Substitutions in a nanobody designed against a BrnT family toxin

The surface covered by this nanobody lay on a BrnT family toxin from Eggerthellaceae and had two parts: a beta strand whose backbone was open to hydrogen bonding, and a neighboring helix bearing both hydrophobic and polar side chains. None of the binders was made or assayed, so all structures and outcomes here are computed.

Target sequence: MRFEYDQAKSKANLEKHGIDFEEGQRLWGDRNYIQFLVRCRGEERHGILARYGGAVWLAVITYRGSRTRIISIRKATAKEVSIYDKANNR

Starting nanobody: QVQLQESGGGLVQPGGSLRLSCIASGRIDDTYIIGWFRQVPGKERTFVSGIDWKGDTLYYVNSVKGRFTISRDRAKNTVYLQMNSLKPEDTAVYYCAALNQTTTDQYWGQGTQVTVSS

Residues are numbered sequentially along each chain, not by an antibody scheme. In the starting model, the binder's CDR2 and adjoining framework ran alongside the target strand from Ile34 to Arg39. CDR1, CDR3 and the framework residues Phe37 and Phe47 met the target helix from Lys79 to Ala87. Each trial altered the best design so far, called the template, and was judged against it.

1. The Y59W form of the binder was predicted to grip the target less tightly. Tyr59 in CDR2 had rested against target Ile34, Phe36 and Ile83, bridging strand and helix. With tryptophan, the binder could not be placed reliably, perhaps because the larger ring did not fit this hydrophobic junction.

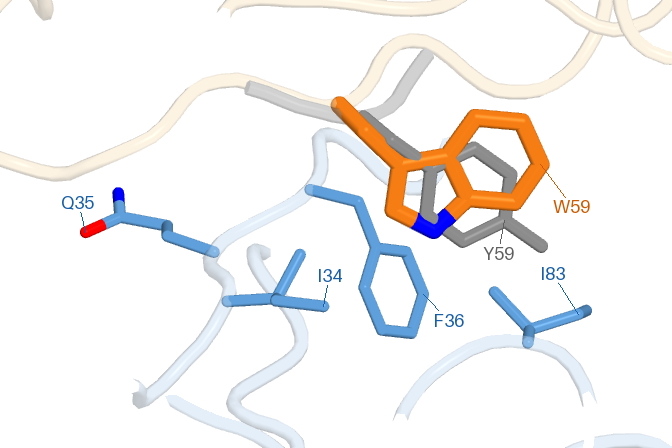
Y59W, with the old side chain in gray, the new one in orange, and target residues including Ile34, Phe36 and Ile83 in blue. Throughout, dashed lines are the polar contacts of just the one model drawn; the description keeps to bonds found in a majority of the models.

2. In comparison to the template, the binder carrying D56E, L58V, Y59H and L99K showed a loss of predicted affinity. Binder Asp56 and Leu58 had made backbone hydrogen bonds with target Arg39 and Leu37, and Leu99 in CDR3 had leaned on target Lys86. No dependable complex emerged. Two adjacent lysines might repel, and histidine offers less hydrophobic surface than tyrosine, but neither effect was isolated.

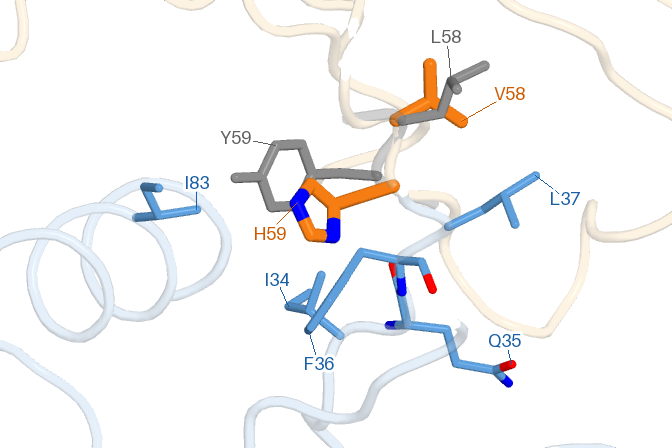
L58V and Y59H, overlaid on the earlier pose, near target Ile34, Phe36, Leu37 and Ile83.

3. T31N, L58R, Q101D and T104L together had an unfavorable computed effect on complex formation. Binder Gln101 had hydrogen-bonded to target Lys79, Thr104 had only grazed target Lys86, and Thr31 in CDR1 had no consistent partner. Arginine at binder position 58 may have been repelled by target Arg39, though the variant's placement was too uncertain to tell.

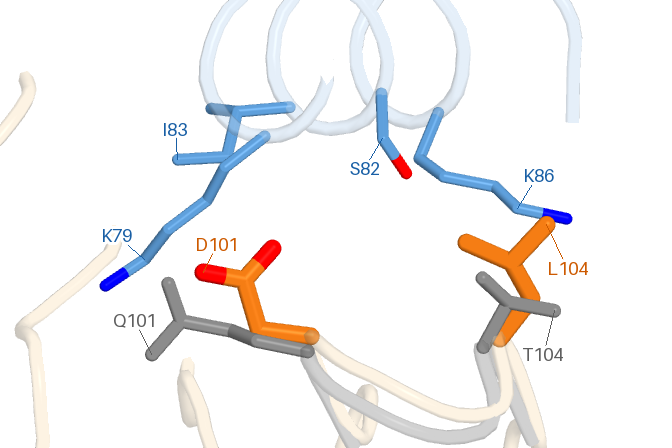
Q101D and T104L, overlaid on the earlier pose, near target Lys79, Ser82, Ile83 and Lys86.

4. Against the target, the D56G variant was predicted to perform worse than the template, and its binding position was unresolved. Glycine could in principle keep the backbone bond to target Arg39, so the cost may have come from added flexibility in CDR2 or from losing a negative charge near that arginine.

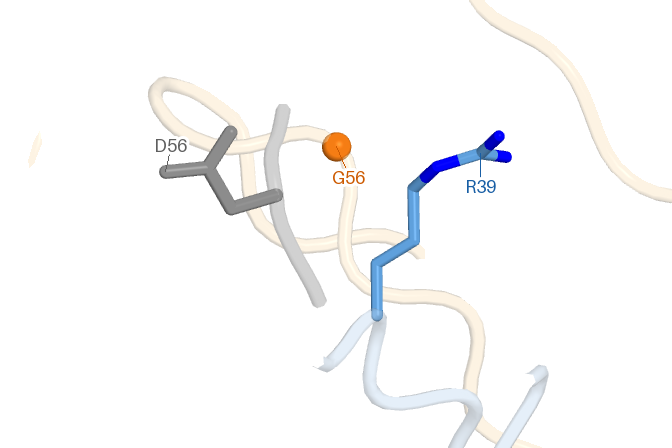
D56G beside target Arg39.

5. The Y59K form was expected to hold the target less tightly. The model gave no trustworthy arrangement to replace the tyrosine's contacts. Burying a charged amine among target Ile34, Phe36 and Ile83 would probably be costly.

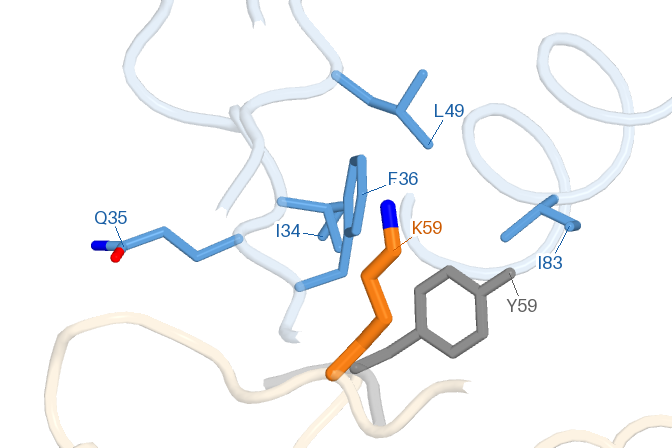
Y59K, overlaid on the earlier pose, near target Ile34, Phe36, Leu49 and Ile83.

6. Compared with the template, the binder carrying Y59L lost predicted affinity and had no well-defined placement. Leucine is hydrophobic but shorter than tyrosine and not flat, which suggested that the junction of strand and helix called for a particular shape as well as nonpolar character.

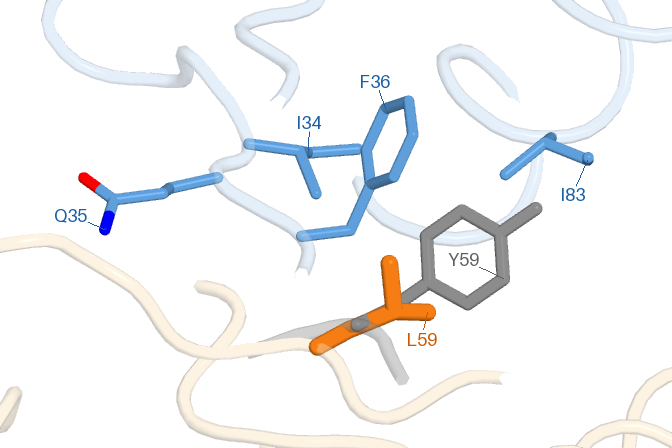
Y59L with target Ile34, Gln35, Phe36 and Ile83.

7. For I33V, T57L, L58V and Y59F, the computed consequence was weaker complex formation. Binder Ile33 had touched target Ile83, and binder Thr57 had lain against target Phe36 and Val38. The new contacts could not be established. Phenylalanine kept the ring at position 59, but with other substitutions present, the loss could not be assigned to the missing hydroxyl.

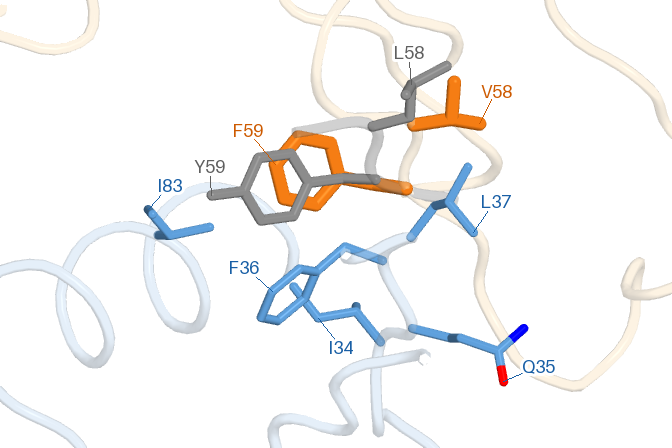
Y59F and L58V with target Ile34, Phe36, Leu37 and Ile83.

8. The T57I variant was predicted to perform far better against the target, and it became the template. In CDR2, threonine had contacted target Phe36 and Val38, whereas isoleucine engaged just Val38. Elsewhere, binder Gln101 gained a backbone hydrogen bond to target Ser82, and binder Tyr60 lost a hydrogen bond to target Gln35. Isoleucine retains threonine's strand-favoring beta branch while replacing its hydroxyl with hydrocarbon, which plausibly suited this nonpolar stretch.

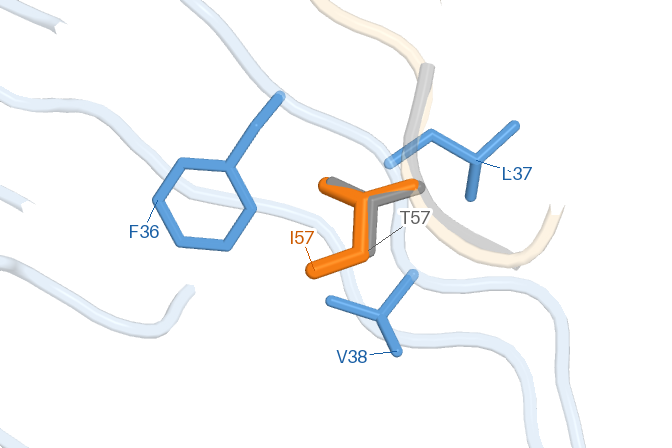
T57I with target Phe36, Leu37 and Val38.

9. With I57V, Y59D, T102A and T104D, the binder's modelled grip was far looser, and no reliable complex was found. The CDR3 threonines had only brushed the target helix. Likelier causes were the charge introduced into Tyr59's hydrophobic site and the shortening of binder Ile57, though the trial did not separate them.

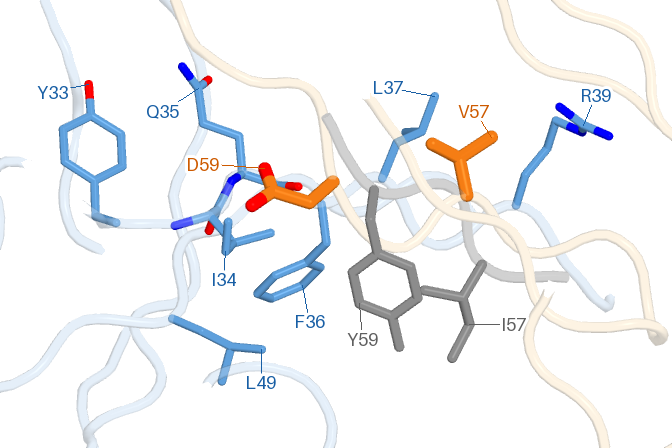
Y59D and I57V, overlaid on the earlier pose, near target Ile34, Phe36, Leu37 and Arg39.

10. Relative to the template, the binder carrying Y59P showed a large loss of predicted affinity and no settled position. Proline removed the ring that had met target Ile34, Phe36 and Ile83. Its constrained backbone may also have disturbed the strand pairing made by binder Leu58 and Tyr60 on either side.

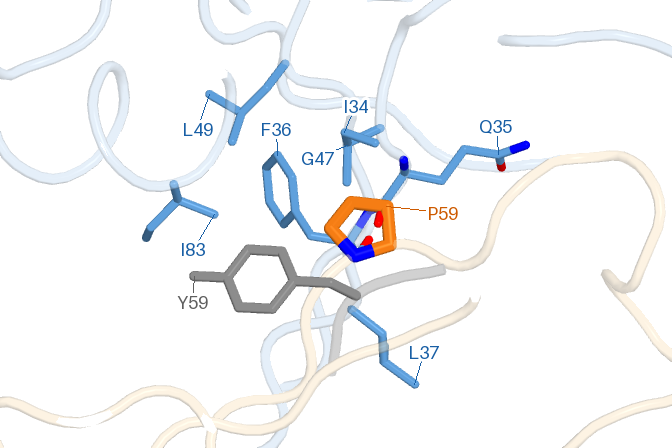
Y59P, overlaid on the earlier pose, near target Ile34, Phe36, Leu37 and Ile83.

11. D56T made essentially no difference to computed complex formation and was not kept. The backbone bond to target Arg39 survived. Nearby contacts shifted: binder Ile57 traded target Val38 for Phe36, Leu58 reached target Arg39, Tyr60 regained its hydrogen bond to target Gln35, and Tyr59 left target Ile34. A negative charge at binder position 56 therefore seemed dispensable.

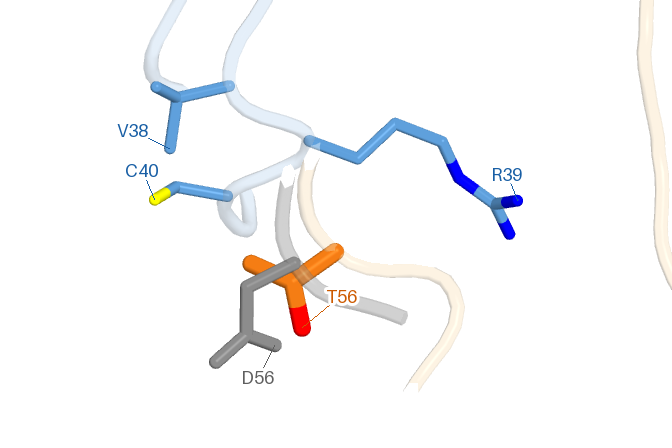
D56T with target Val38, Arg39 and Cys40.

12. Against the target, the variant with I33V, K54S, Y59T and T104I was predicted to perform far worse than the template. Binder Lys54 had lacked a regular partner and Thr104 had been marginal, while Ile33 and Tyr59 had both met target Ile83. Shrinking both may have uncovered that residue, but the model was too uncertain to confirm this.

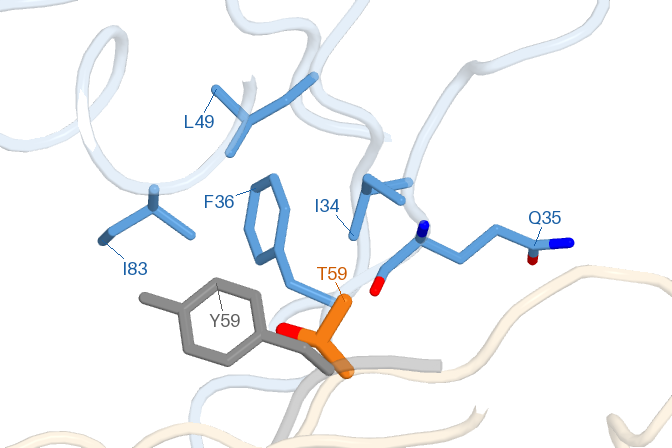
Y59T, overlaid on the earlier pose, near target Ile34, Phe36, Leu49 and Ile83.

13. The Y59V form was predicted to grip the target much less tightly, with no clear binding arrangement. Valine suits a beta strand, but it was probably too short to span target Ile34, Phe36 and Ile83 as tyrosine had.

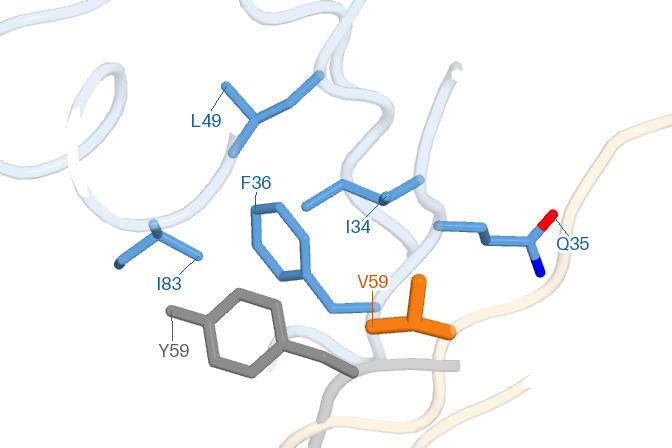
Y59V with target Ile34, Phe36, Leu49 and Ile83.

14. In comparison to the template, the binder carrying L58E showed a steep drop in computed affinity. Glutamate kept the backbone bond to target Leu37, lay against Leu37 and Arg39, and formed a salt bridge with the arginine. Binder Asn62 and Lys65 gained contacts with target Tyr33 and Gln35, respectively. However, binder Tyr60 lost its packing against target Gln35 and Phe36, and binder Phe37 parted from target Ala87. Those losses may have outweighed the salt bridge, which often contributes little when exposed to water.

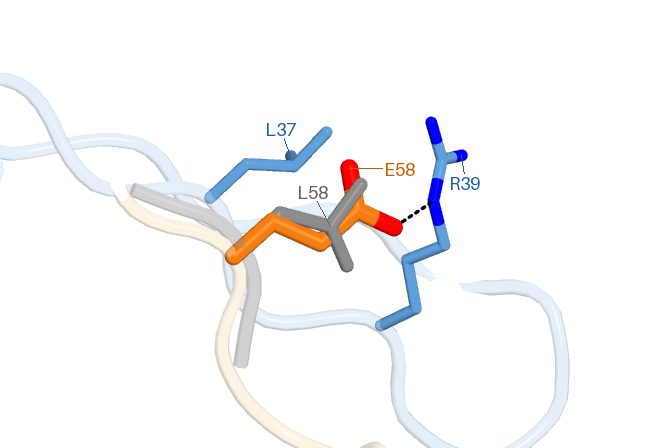
L58E with target Leu37 and Arg39.

15. Q101Y brought a predicted gain in complex formation and joined T57I in the template. This CDR3 position kept its backbone hydrogen bond to target Ser82, and the tyrosine also settled against target Lys79. An aromatic ring can cover the hydrocarbon stem of a lysine, which may explain the improvement.

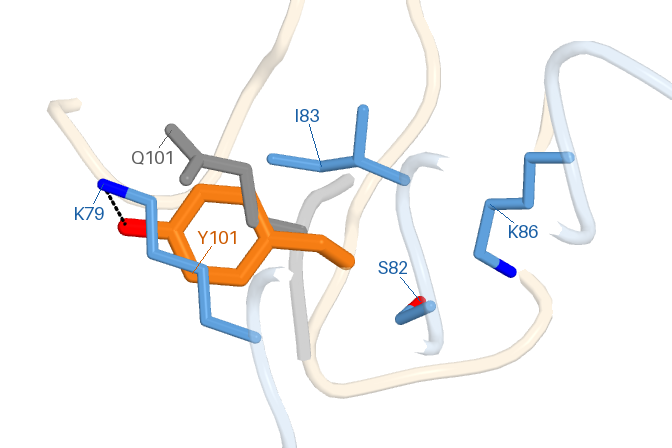
Q101Y with target Lys79, Ser82, Ile83 and Lys86.

16. The L58E variant of this new template was predicted to perform far worse against the target. Glutamate preserved leucine's contacts with target Leu37 and again formed a salt bridge with target Arg39, while binder Tyr60 again lost its packing against target Gln35 and Phe36. Binder Phe37 lost nothing this time, making the disturbance at Tyr60 the more consistent suspect.

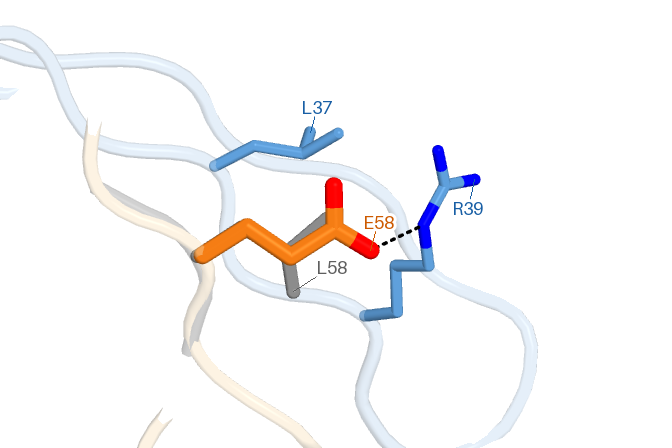
L58E beside target Leu37 and Arg39.

17. The form bearing Y59V, N100E, Y101D and T104E was expected to hold the target far less tightly and could not be positioned with confidence. Binder Asn100 had made a backbone hydrogen bond to target Lys86, and Tyr101 had covered target Lys79. Acidic residues might have complemented these lysines, but they did not rescue a design containing Y59V, which had already been very costly alone.

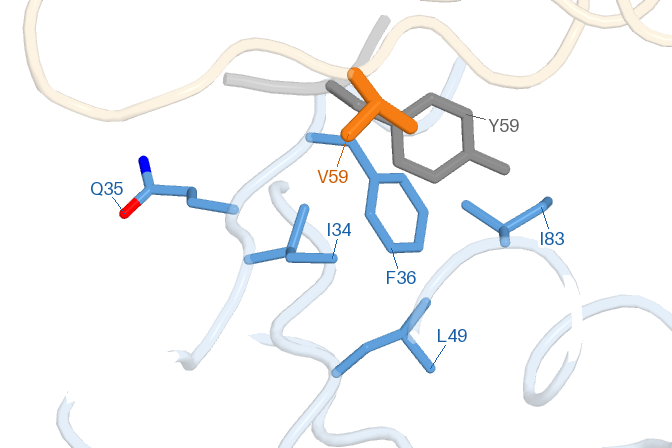
Y59V with target Ile34, Gln35, Phe36 and Ile83.

18. Compared with the template, the binder carrying I57K, L58Y, Y101W and T103L showed a large loss of predicted affinity. Binder residue 57 moved from target Val38 to Phe36, and the side chain of residue 58 moved from target Leu37 to Arg39, although its backbone bond held. Binder Lys65 lost its hydrogen bond to target Tyr63. Both substituted CDR3 positions kept their helix contacts, which pointed tentatively to CDR2 as the cause.

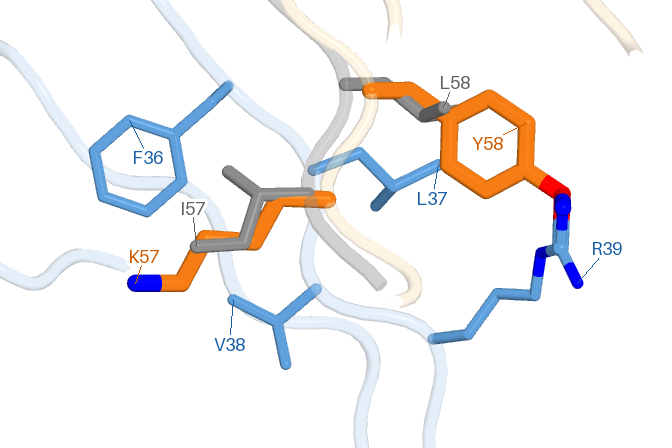
L58Y and I57K with target Phe36, Leu37, Val38 and Arg39.

19. For D56N, L58E, L99Y and Q106M, the computed consequence was a gain in complex formation, and all four entered the template. In CDR3, Tyr99 kept the contact with target Lys86 and added a hydrogen bond to target Ser82, while Met106 reached Lys86 from a previously unengaged position. In CDR2, Asn56 lost the backbone bond to target Arg39 and only skimmed the strand, and Glu58 formed its salt bridge. Binder Asn62 and Lys65 gained contacts, Asn100 lost its bond to target Lys86, and Tyr60 again lost its packing, so that loss did not rule out a gain. Better coverage of the helix may have offset L58E, or removing the charge of binder Asp56 may have made a nearby glutamate tolerable. No variant isolated either explanation.

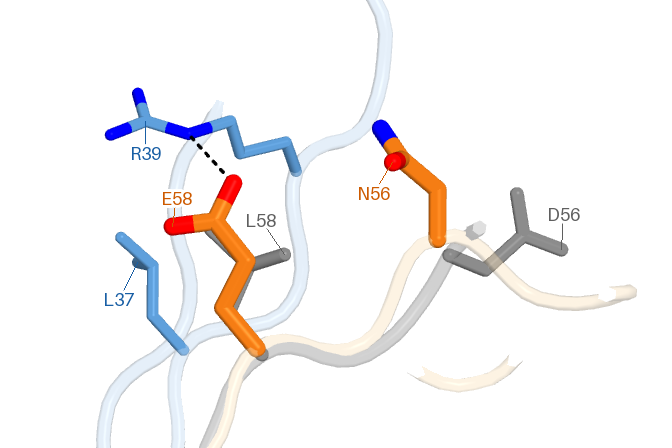
L58E and D56N with target Leu37 and Arg39.

The best design overall came from trial 19 and carried D56N, T57I, L58E, L99Y, Q101Y and Q106M. It was predicted to bind far better than the starting nanobody, and its interface was modelled with confidence.

Final nanobody: QVQLQESGGGLVQPGGSLRLSCIASGRIDDTYIIGWFRQVPGKERTFVSGIDWKGNIEYYVNSVKGRFTISRDRAKNTVYLQMNSLKPEDTAVYYCAAYNYTTTDMYWGQGTQVTVSS

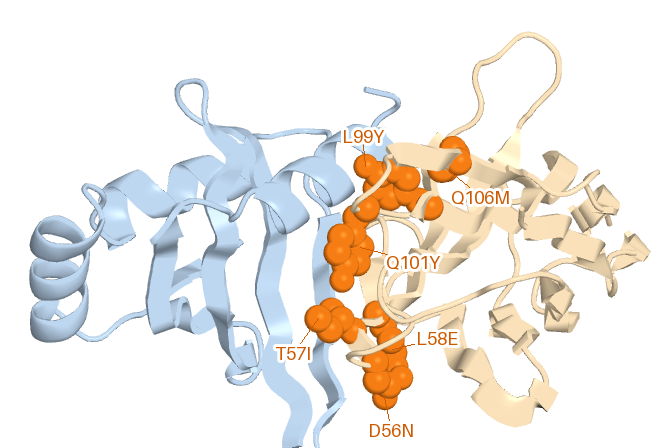
The whole final complex, with the target in pale blue, the binder in pale orange, and side chains that differ from the start as orange spheres.

Along the target strand, the predictions favored backbone pairing from binder positions 58 and 60 to target Leu37 and Gln35, supported by hydrophobic side chains. Isoleucine at binder position 57, against target Val38, gave the only large gain from a single substitution. Tyrosine at 59 linked the strand to target Ile83, and every variant that replaced it fared worse, although phenylalanine, histidine, aspartate and threonine were tried only alongside other substitutions.

Along the helix, the predictions favored large, uncharged side chains lying against the target lysines. Binder Tyr101 at target Lys79 helped on its own, whereas Tyr99 and Met106 at target Lys86 were supported only as part of a group. Binder Ile33 remained against target Ile83, and binder Phe37 and Phe47 against target Ala87.

The predictions argued against replacing binder Tyr59, against glycine at position 56, where threonine was tolerated, and against glutamate at 58 as a lone substitution. Its salt bridge to target Arg39 appeared in both much poorer designs and the best one, so that contact alone was no guide to predicted affinity.